Shaping a nanobody against PyrR

The starting design is a 113-residue nanobody set against a patch of helices, strands and loops on the bifunctional protein PyrR from Actinomycetota. All structures and outcomes here are computed, so every change in binding is a prediction rather than a measurement.

Target sequence: MEEKIVLDSEDLWRTLVRIAHEIVEKNAGSEIAVVGIHRRGAVLAARLKDLVSELVSAPVPLGDVDISFYRDDASTHTQPVVHASHIDFPVAGRTIVLVDDVLYTGRTVRAGIEALFDYGRPDRIQLAVLADRGHRELPFRPDYVGKNFPTAREERVNVRVEELDGVDEVTISQPQEGARSAPVQDRRDADRDNPSAGLEAPRG

Starting nanobody: EVQLVESGGGVVQPGGSLRLSCVASRITLEGDIMAWYRQTPGNQRDWLATIFPDGDTYYADSVKGRFTVSRDNAKNTVYLQMNSLRPEDTALYYCRDVSNGYWGQGTLVTVSS

Backbone model:
Amino acid sequence: MEEKIVLDSEDLWRTLVRIAHEIVEKNAGSEIAVVGIHRRGAVLAARLKDLVSELVSAPVPLGDVDISFYRDDASTHTQPVVHASHIDFPVAGRTIVLVDDVLYTGRTVRAGIEALFDYGRPDRIQLAVLADRGHRELPFRPDYVGKNFPTAREERVNVRVEELDGVDEVTISQPQEGARSAPVQDRRDADRDNPSAGLEAPRG
Amino acid sequence: EVQLVESGGGVVQPGGSLRLSCVASRITLEGDIMAWYRQTPGNQRDWLATIFPDGDTYYADSVKGRFTVSRDNAKNTVYLQMNSLRPEDTALYYCRDVSNGYWGQGTLVTVSS
Repeated sequence: MEEKIVLDSEDLWRTLVRIAHEIVEKNAGSEIAVVGIHRRGAVLAARLKDLVSELVSAPVPLGDVDISFYRDDASTHTQPVVHASHIDFPVAGRTIVLVDDVLYTGRTVRAGIEALFDYGRPDRIQLAVLADRGHRELPFRPDYVGKNFPTAREERVNVRVEELDGVDEVTISQPQEGARSAPVQDRRDADRDNPSAGLEAPRG
Repeated sequence: EVQLVESGGGVVQPGGSLRLSCVASRITLEGDIMAWYRQTPGNQRDWLATIFPDGDTYYADSVKGRFTVSRDNAKNTVYLQMNSLRPEDTALYYCRDVSNGYWGQGTLVTVSS
């Protein structure tokens, strides 16, 4: 598999610093909390929370949501009640910055928003993504974008974070020949199939 | 104020095992993403392992299969079980609270033949 690095570790850090400044600028006078979508979104959210907290000179609450049920919809018979979401602060009266690594169809974002509403009604939800690869199937636009990567449907945008992958980077990879014979729609549909994406292997 | 305190380091022969502990004070680790790193003199810290609140774990290739990270929320503690130790595992080992951005002070592991 051939990969091209499109953001290296310094690029990724500078991008997060820029996004943190944008978050503070857009939300002056509001209470902010940051919520990450598992897994890599949760790590990026922790970093953004630290940056925002430093900029506003105040603690910023951090939470995370696990939408594995949504990502495993093709295997609904194995849908355990997921309790891995962690939000121990009131969401009411706050602007919630929901963080994910890659924005694709918008289906993961929809699931993340649904998960947030189980905890209450925030004043506002904003979306921050490190990479937007296009191919939207729902009417979502991020409020904060690291970088737009126009890609073919069969390409993948890979976000890697040190805490899970040992390196900070964003790459674009081409599919293997066998991968091209697989239904592309399964991948667009939030990886609902138990794909070649190696759900058990890369997740640890 | 907030402290992460590593312990369990020491001297061990190649092929041996050690279990490191990281105990937190002034914060509750339940709900936090926790990680282990190590550092040799003159080098940057190397990431080794991460554990999520739900128990999912991730490992660097250099330690996968030999090291196991785990947590005990009742004891506010994270562990690193290190098996099949090699001389190149000699380092200062650090616990990190990824969610809150805290580092421990480190515990030394020496693997000597």

Numbering runs sequentially along each chain, without an antibody scheme. The binder's framework residues Tyr37 and Trp47, with Thr50 of CDR2, meet the target loop from Glu162 to Gly166. In CDR2, Phe52, Asp54, Asp56 and Tyr58 surround the target's Arg39. In CDR3, Arg96 and Val98 engage the target's Glu163, while Ser99 hydrogen-bonds through its backbone to the target's Lys49.

Does asparagine in place of the binder's Gly31 improve predicted binding over the starting design? Yes, it improves. This CDR1 glycine only grazes the target's His86, whereas asparagine rests against it, and the binder's Phe52 also gains contact with the target's His38. A small polar side chain probably fills vacant space beside the imidazole ring. This variant becomes the current lead.

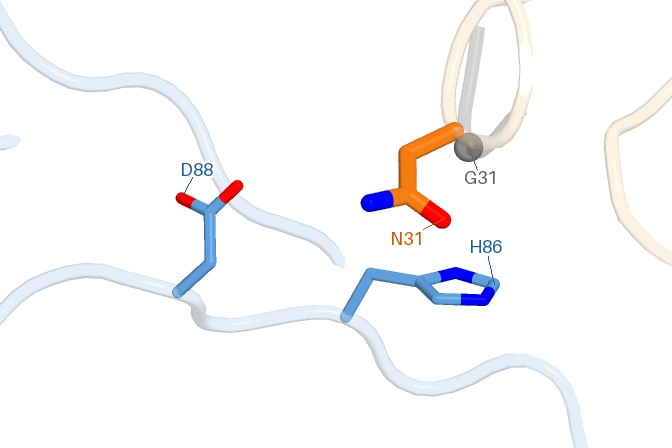
Asparagine in place of Gly31 near the target's His86 and Asp88, with the old side chain gray, the new one orange and target residues blue. The close-ups each come from a single predicted structure, whose polar contacts are dashed; some don't hold up in repeat predictions, and the text doesn't count them.

Do leucine in place of Phe52 and lysine in place of Tyr58 together raise, lower or preserve predicted binding? They lower it, and the binder shifts pose. Leucine keeps little of the ring's contact with the target's His38, Arg39 and Leu164. Lysine trades tyrosine's hold on Arg39 and Leu164 for contact with Asp165. Losing two CDR2 rings is the likely cost, but this variant cannot divide the blame.

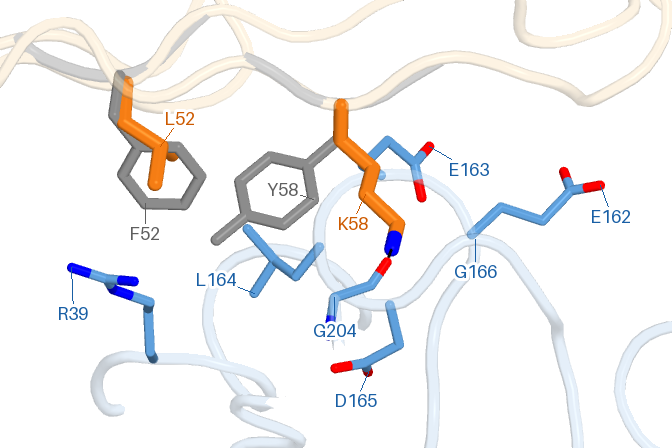
Leu52 and Lys58 with the target's Arg39 and Glu162 to Gly166, the old binder overlaid on the new pose.

If we put aspartate in place of Tyr58, do we lose predicted affinity? Yes, a great deal. Aspartate forms a salt bridge with the target's Arg39 and still touches Leu164, but the binder's Asp54 loses its own bridge, and its Asp56 comes near the target's Asp66. A third carboxylate seems to compete for one arginine while giving up tyrosine's broad surface.

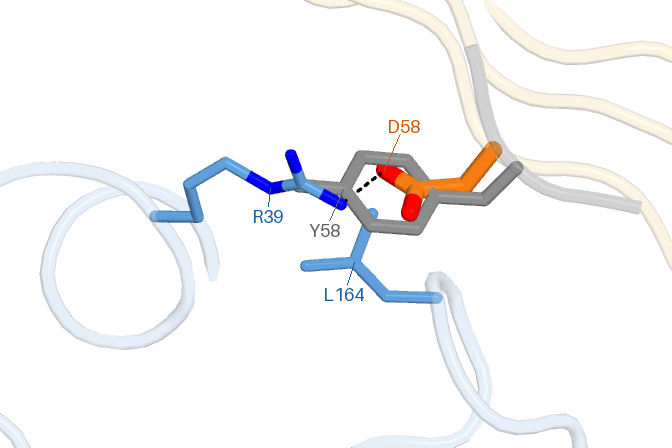
Aspartate in place of Tyr58, with the target's Arg39 and Leu164.

Does computed binding rise with glutamate in place of Asp54? No, it falls. Aspartate pairs with the target's Arg39, while the longer glutamate loses that bridge and lies against Ala84, near the like charge of Asp64. The charge is unchanged, so reach appears to matter at this CDR2 position.

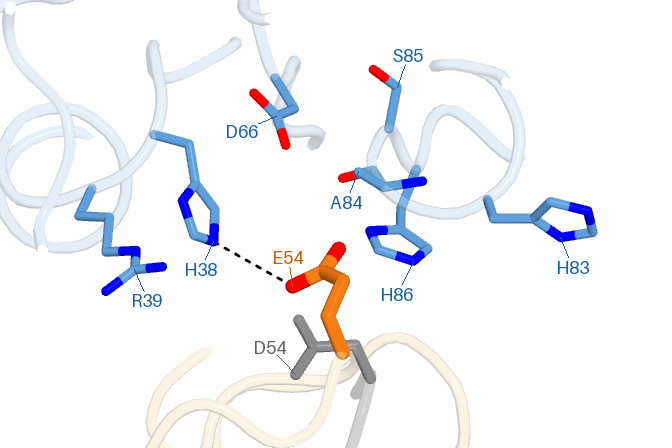
Glutamate in place of Asp54, with the target's Arg39, Asp66 and His83 to His86.

Would glutamate in place of Asp56 be expected to bind any differently from the current lead? Yes, more strongly. Both acids lie against the target's Arg39 and form a salt bridge with it. Meanwhile the binder's Tyr58 lets go of Arg39, and its Pro53 leaves the target's His86. These contacts do not explain the gain. Glu56 joins Asn31 in the current lead.

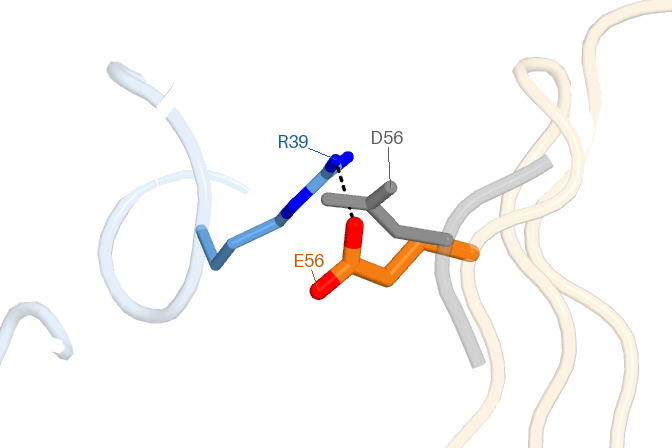
Glutamate in place of Asp56, with the target's Arg39.

Is glutamine in place of Ser99 a predicted downgrade? Yes, a large one. Serine's backbone bonds to the target's Lys49, but the variant yields no reliable bound arrangement. With no new contacts to inspect, the cause remains unclear.

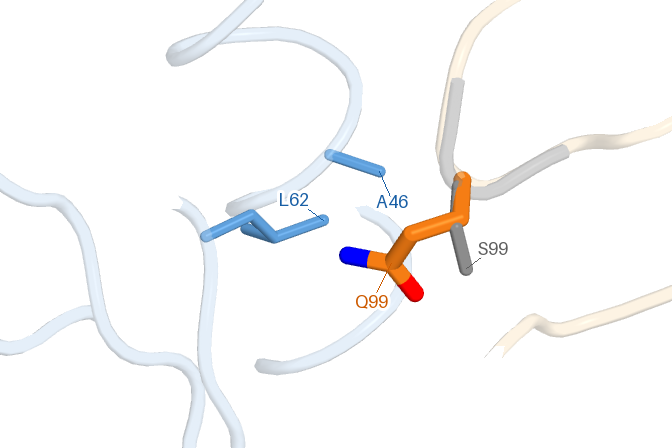
Glutamine in place of Ser99, overlaid on the earlier pose near the target's Ala46 and Leu62.

Does leucine in place of Phe52, on its own, improve modelled binding? No, it declines. Phenylalanine lies against the target's His38, Arg39 and Leu164, whereas leucine merely brushes His38 and Leu164. The binder's Asp54 moves toward the target's His83 and away from Asp66, without making up the loss. Hydrophobicity alone seems insufficient where a flat ring can span three residues.

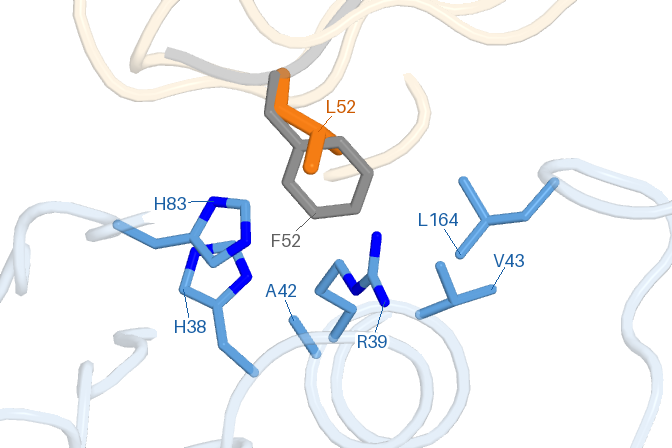
Leucine in place of Phe52, with the target's His38, Arg39, Ala42, Val43, His83 and Leu164.

Does tyrosine in place of Asp54 raise, lower or preserve predicted binding? It lowers it. Tyrosine settles against the target's His83 and Ala84, bonds to the His83 backbone and removes a negative charge near Asp66. Yet it forfeits the salt bridge to Arg39, as glutamate does, which suggests that the bridge outweighs these gains.

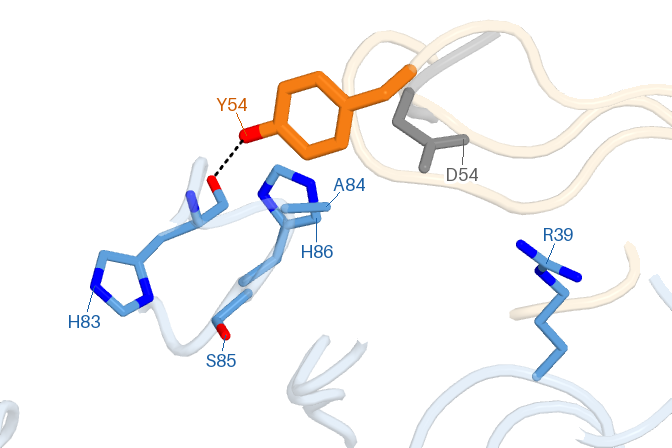
Tyrosine in place of Asp54, with the target's Arg39 and His83 to His86.

If we put serine in place of Asp32 and glutamine in place of Ser99, do we lose predicted affinity? No, we gain it. Glutamine keeps the backbone bond to the target's Lys49, reaches Ala46 and Leu62, and hydrogen-bonds to Asp64. The binder's Thr50 gains contact with the target's Leu164, while its Ile33 and Trp47 stop leaning on Ala42 and Glu162, respectively.

Neither residue at CDR1 position 32 touches the target consistently, yet glutamine fares badly without the serine. Removing the aspartate may alter the loop or ease repulsion from an acidic surface, though Ser32 is never tested alone. Both mutations enter the current lead.

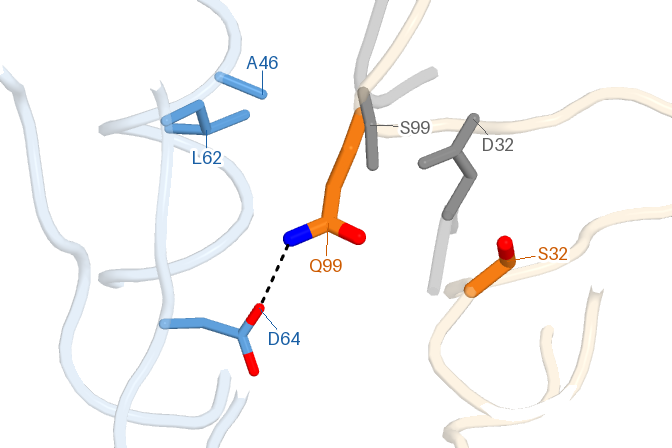
Serine in place of Asp32 and glutamine in place of Ser99, with the target's Ala46, Leu62 and Asp64.

Does computed binding rise with proline in place of Val98? No, it falls sharply. Valine sits against the target's Glu163, but proline only skims Trp13 in a different pose. Proline restricts the backbone and lacks an amide hydrogen, so it may distort CDR3.

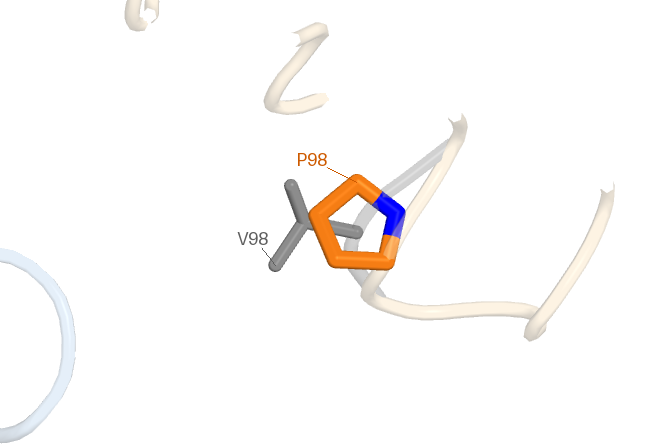
Proline in place of Val98, the old binder overlaid on the new pose, with no target residue near enough to draw.

Would tyrosine in place of Asn31 and valine in place of Phe52 change predicted binding? Yes, it becomes far weaker. Tyrosine still touches the target's His86 but lacks the hydrogen bond asparagine makes there in the current lead. Valine retains Arg39 while losing His38 and Leu164. The binder's Tyr58 regains its bond to Arg39, and its Asp54 leaves Ala84. Shrinking position 52 plausibly hurts, as with leucine, but neither mutation is isolated.

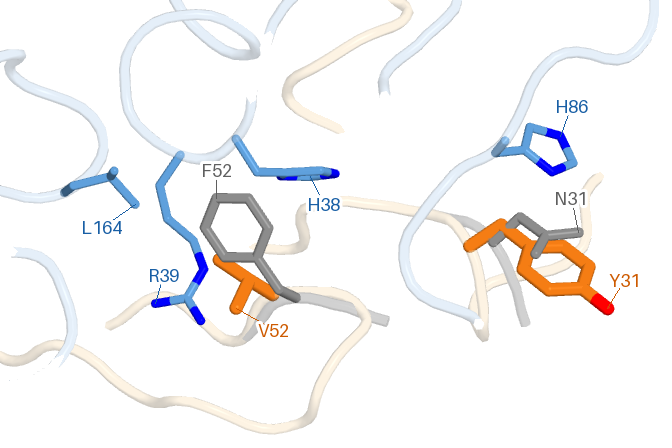
Tyrosine in place of Asn31 and valine in place of Phe52, with the target's His38, Arg39, His86 and Leu164.

Is threonine in place of Gln99 a predicted downgrade? No, it is essentially a lateral move. Threonine keeps the backbone bond to the target's Lys49 and gives up Ala46, Leu62 and Asp64, while the binder's Arg96 adds contact with the target's Glu163. Glutamine's extra contacts therefore look dispensable, although the current lead retains it.

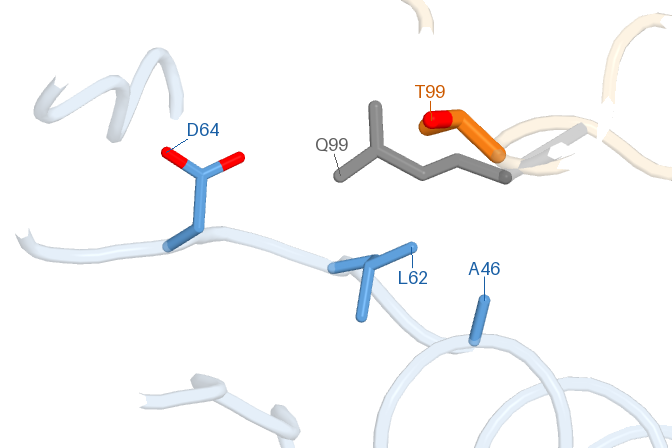
Threonine in place of Gln99, with the target's Ala46, Leu62 and Asp64.

Does tryptophan in place of Phe52 improve modelled binding? No, it is on a par. The indole preserves contact with the target's His38, Arg39 and Leu164 and adds Ala42. The site apparently has room for a larger ring without rewarding it, and phenylalanine stays.

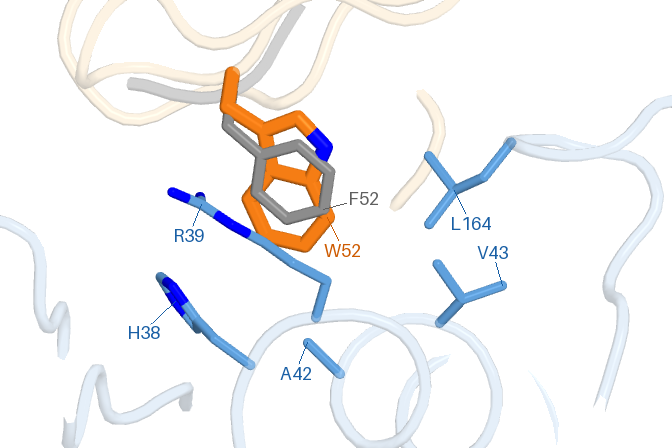
Tryptophan in place of Phe52, with the target's His38, Arg39, Ala42, Val43 and Leu164.

Do tyrosine in place of Thr50 and lysine in place of Arg96 raise, lower or preserve predicted binding? They lower it greatly, leaving no dependable pose. In the current lead, threonine bonds to the backbone of the target's Glu163 and arginine pairs with its carboxylate. Tyrosine may crowd that loop, and lysine may pair less well, but either could be responsible.

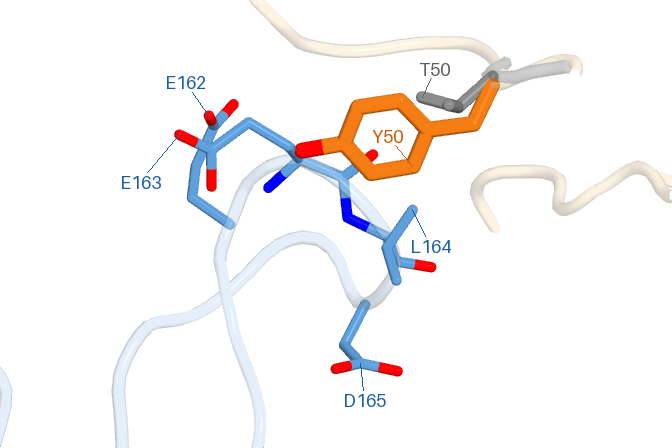
Tyrosine in place of Thr50, overlaid on the earlier pose near the target's Glu162 to Asp165.

If we put isoleucine in place of Glu56, do we lose predicted affinity? No, it is about the same. In the current lead, glutamate rests against the target's Arg39 without the earlier salt bridge, and isoleucine does likewise. Nonpolar contact may count for more than charge here. Glu56 stays.

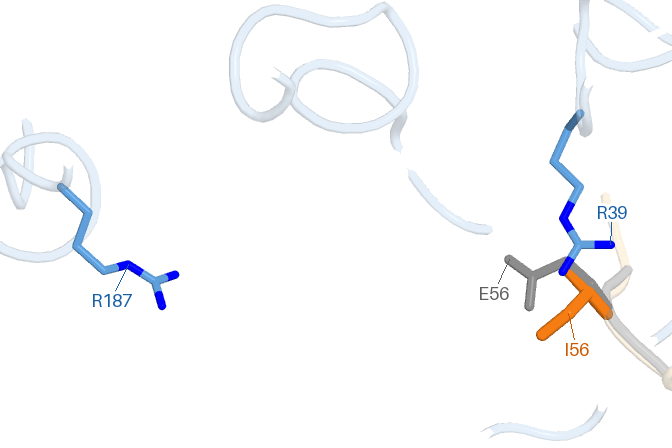
Isoleucine in place of Glu56, with the target's Arg39 and Arg187.

Does computed binding rise with tyrosine in place of Phe52? No, it drops steeply, and no credible pose replaces the one in which phenylalanine meets the target's His38, Arg39 and Leu164. Since tryptophan is tolerated, bulk alone is an unlikely cause. The hydroxyl at the ring's tip may clash or become buried without a partner.

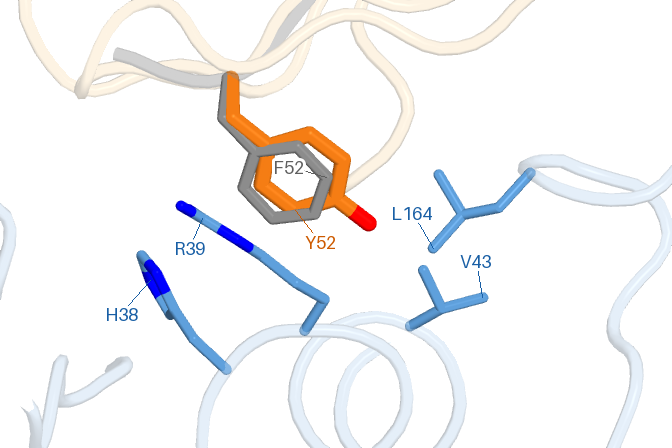
Tyrosine in place of Phe52, overlaid on the earlier pose near the target's His38, Arg39, Val43 and Leu164.

Would valine in place of Thr50 be expected to bind any differently from the current lead? Yes, far more weakly, with no trustworthy placement on the target. Threonine touches the target's Leu164 and bonds to the Glu163 backbone. Valine has nearly the same shape with a methyl replacing the hydroxyl, which points to that hydrogen bond as the missing piece.

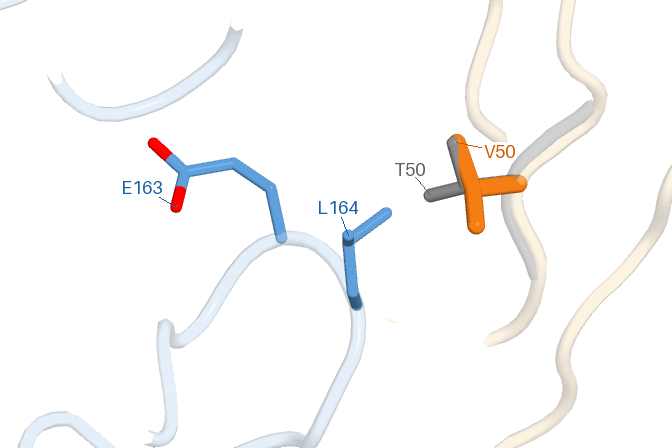
Valine in place of Thr50, overlaid on the earlier pose near the target's Glu163 and Leu164.

The best design overall carries Asn31, Ser32, Glu56 and Gln99. It is predicted to bind far better than the start, with a confidently modelled interface.

Final nanobody: EVQLVESGGGVVQPGGSLRLSCVASRITLENSIMAWYRQTPGNQRDWLATIFPDGETYYADSVKGRFTVSRDNAKNTVYLQMNSLRPEDTALYYCRDVQNGYWGQGTLVTVSS

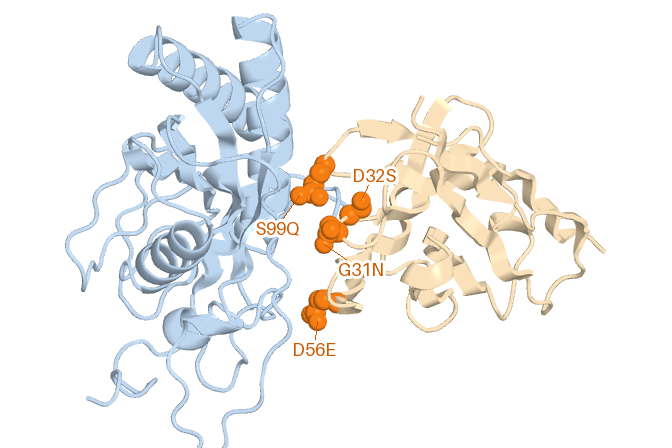
The whole final complex, with the target pale blue, the binder pale orange and the side chains that differ from the start as orange spheres.

The predictions favor a binder that holds both the target's Glu162 to Gly166 loop and its Arg39. At the loop, they favor a small hydroxyl-bearing side chain at binder position 50 and valine over proline at 98, supported by Tyr37, Trp47 and Arg96, whose individual contributions are untested. Around Arg39, they favor phenylalanine or tryptophan at 52, a short acid at 54, and tyrosine at 58 lying against the target's Leu164. Asparagine at 31 suits the target's His86.

Position 56 accepts glutamate or isoleucine, and position 99 accepts glutamine or threonine when Ser32 is present. The predictions argue against an aliphatic residue or tyrosine at 52, losing the hydroxyl at 50 or the salt bridge at 54, another acid at 58, proline at 98, and glutamine at 99 while Asp32 remains.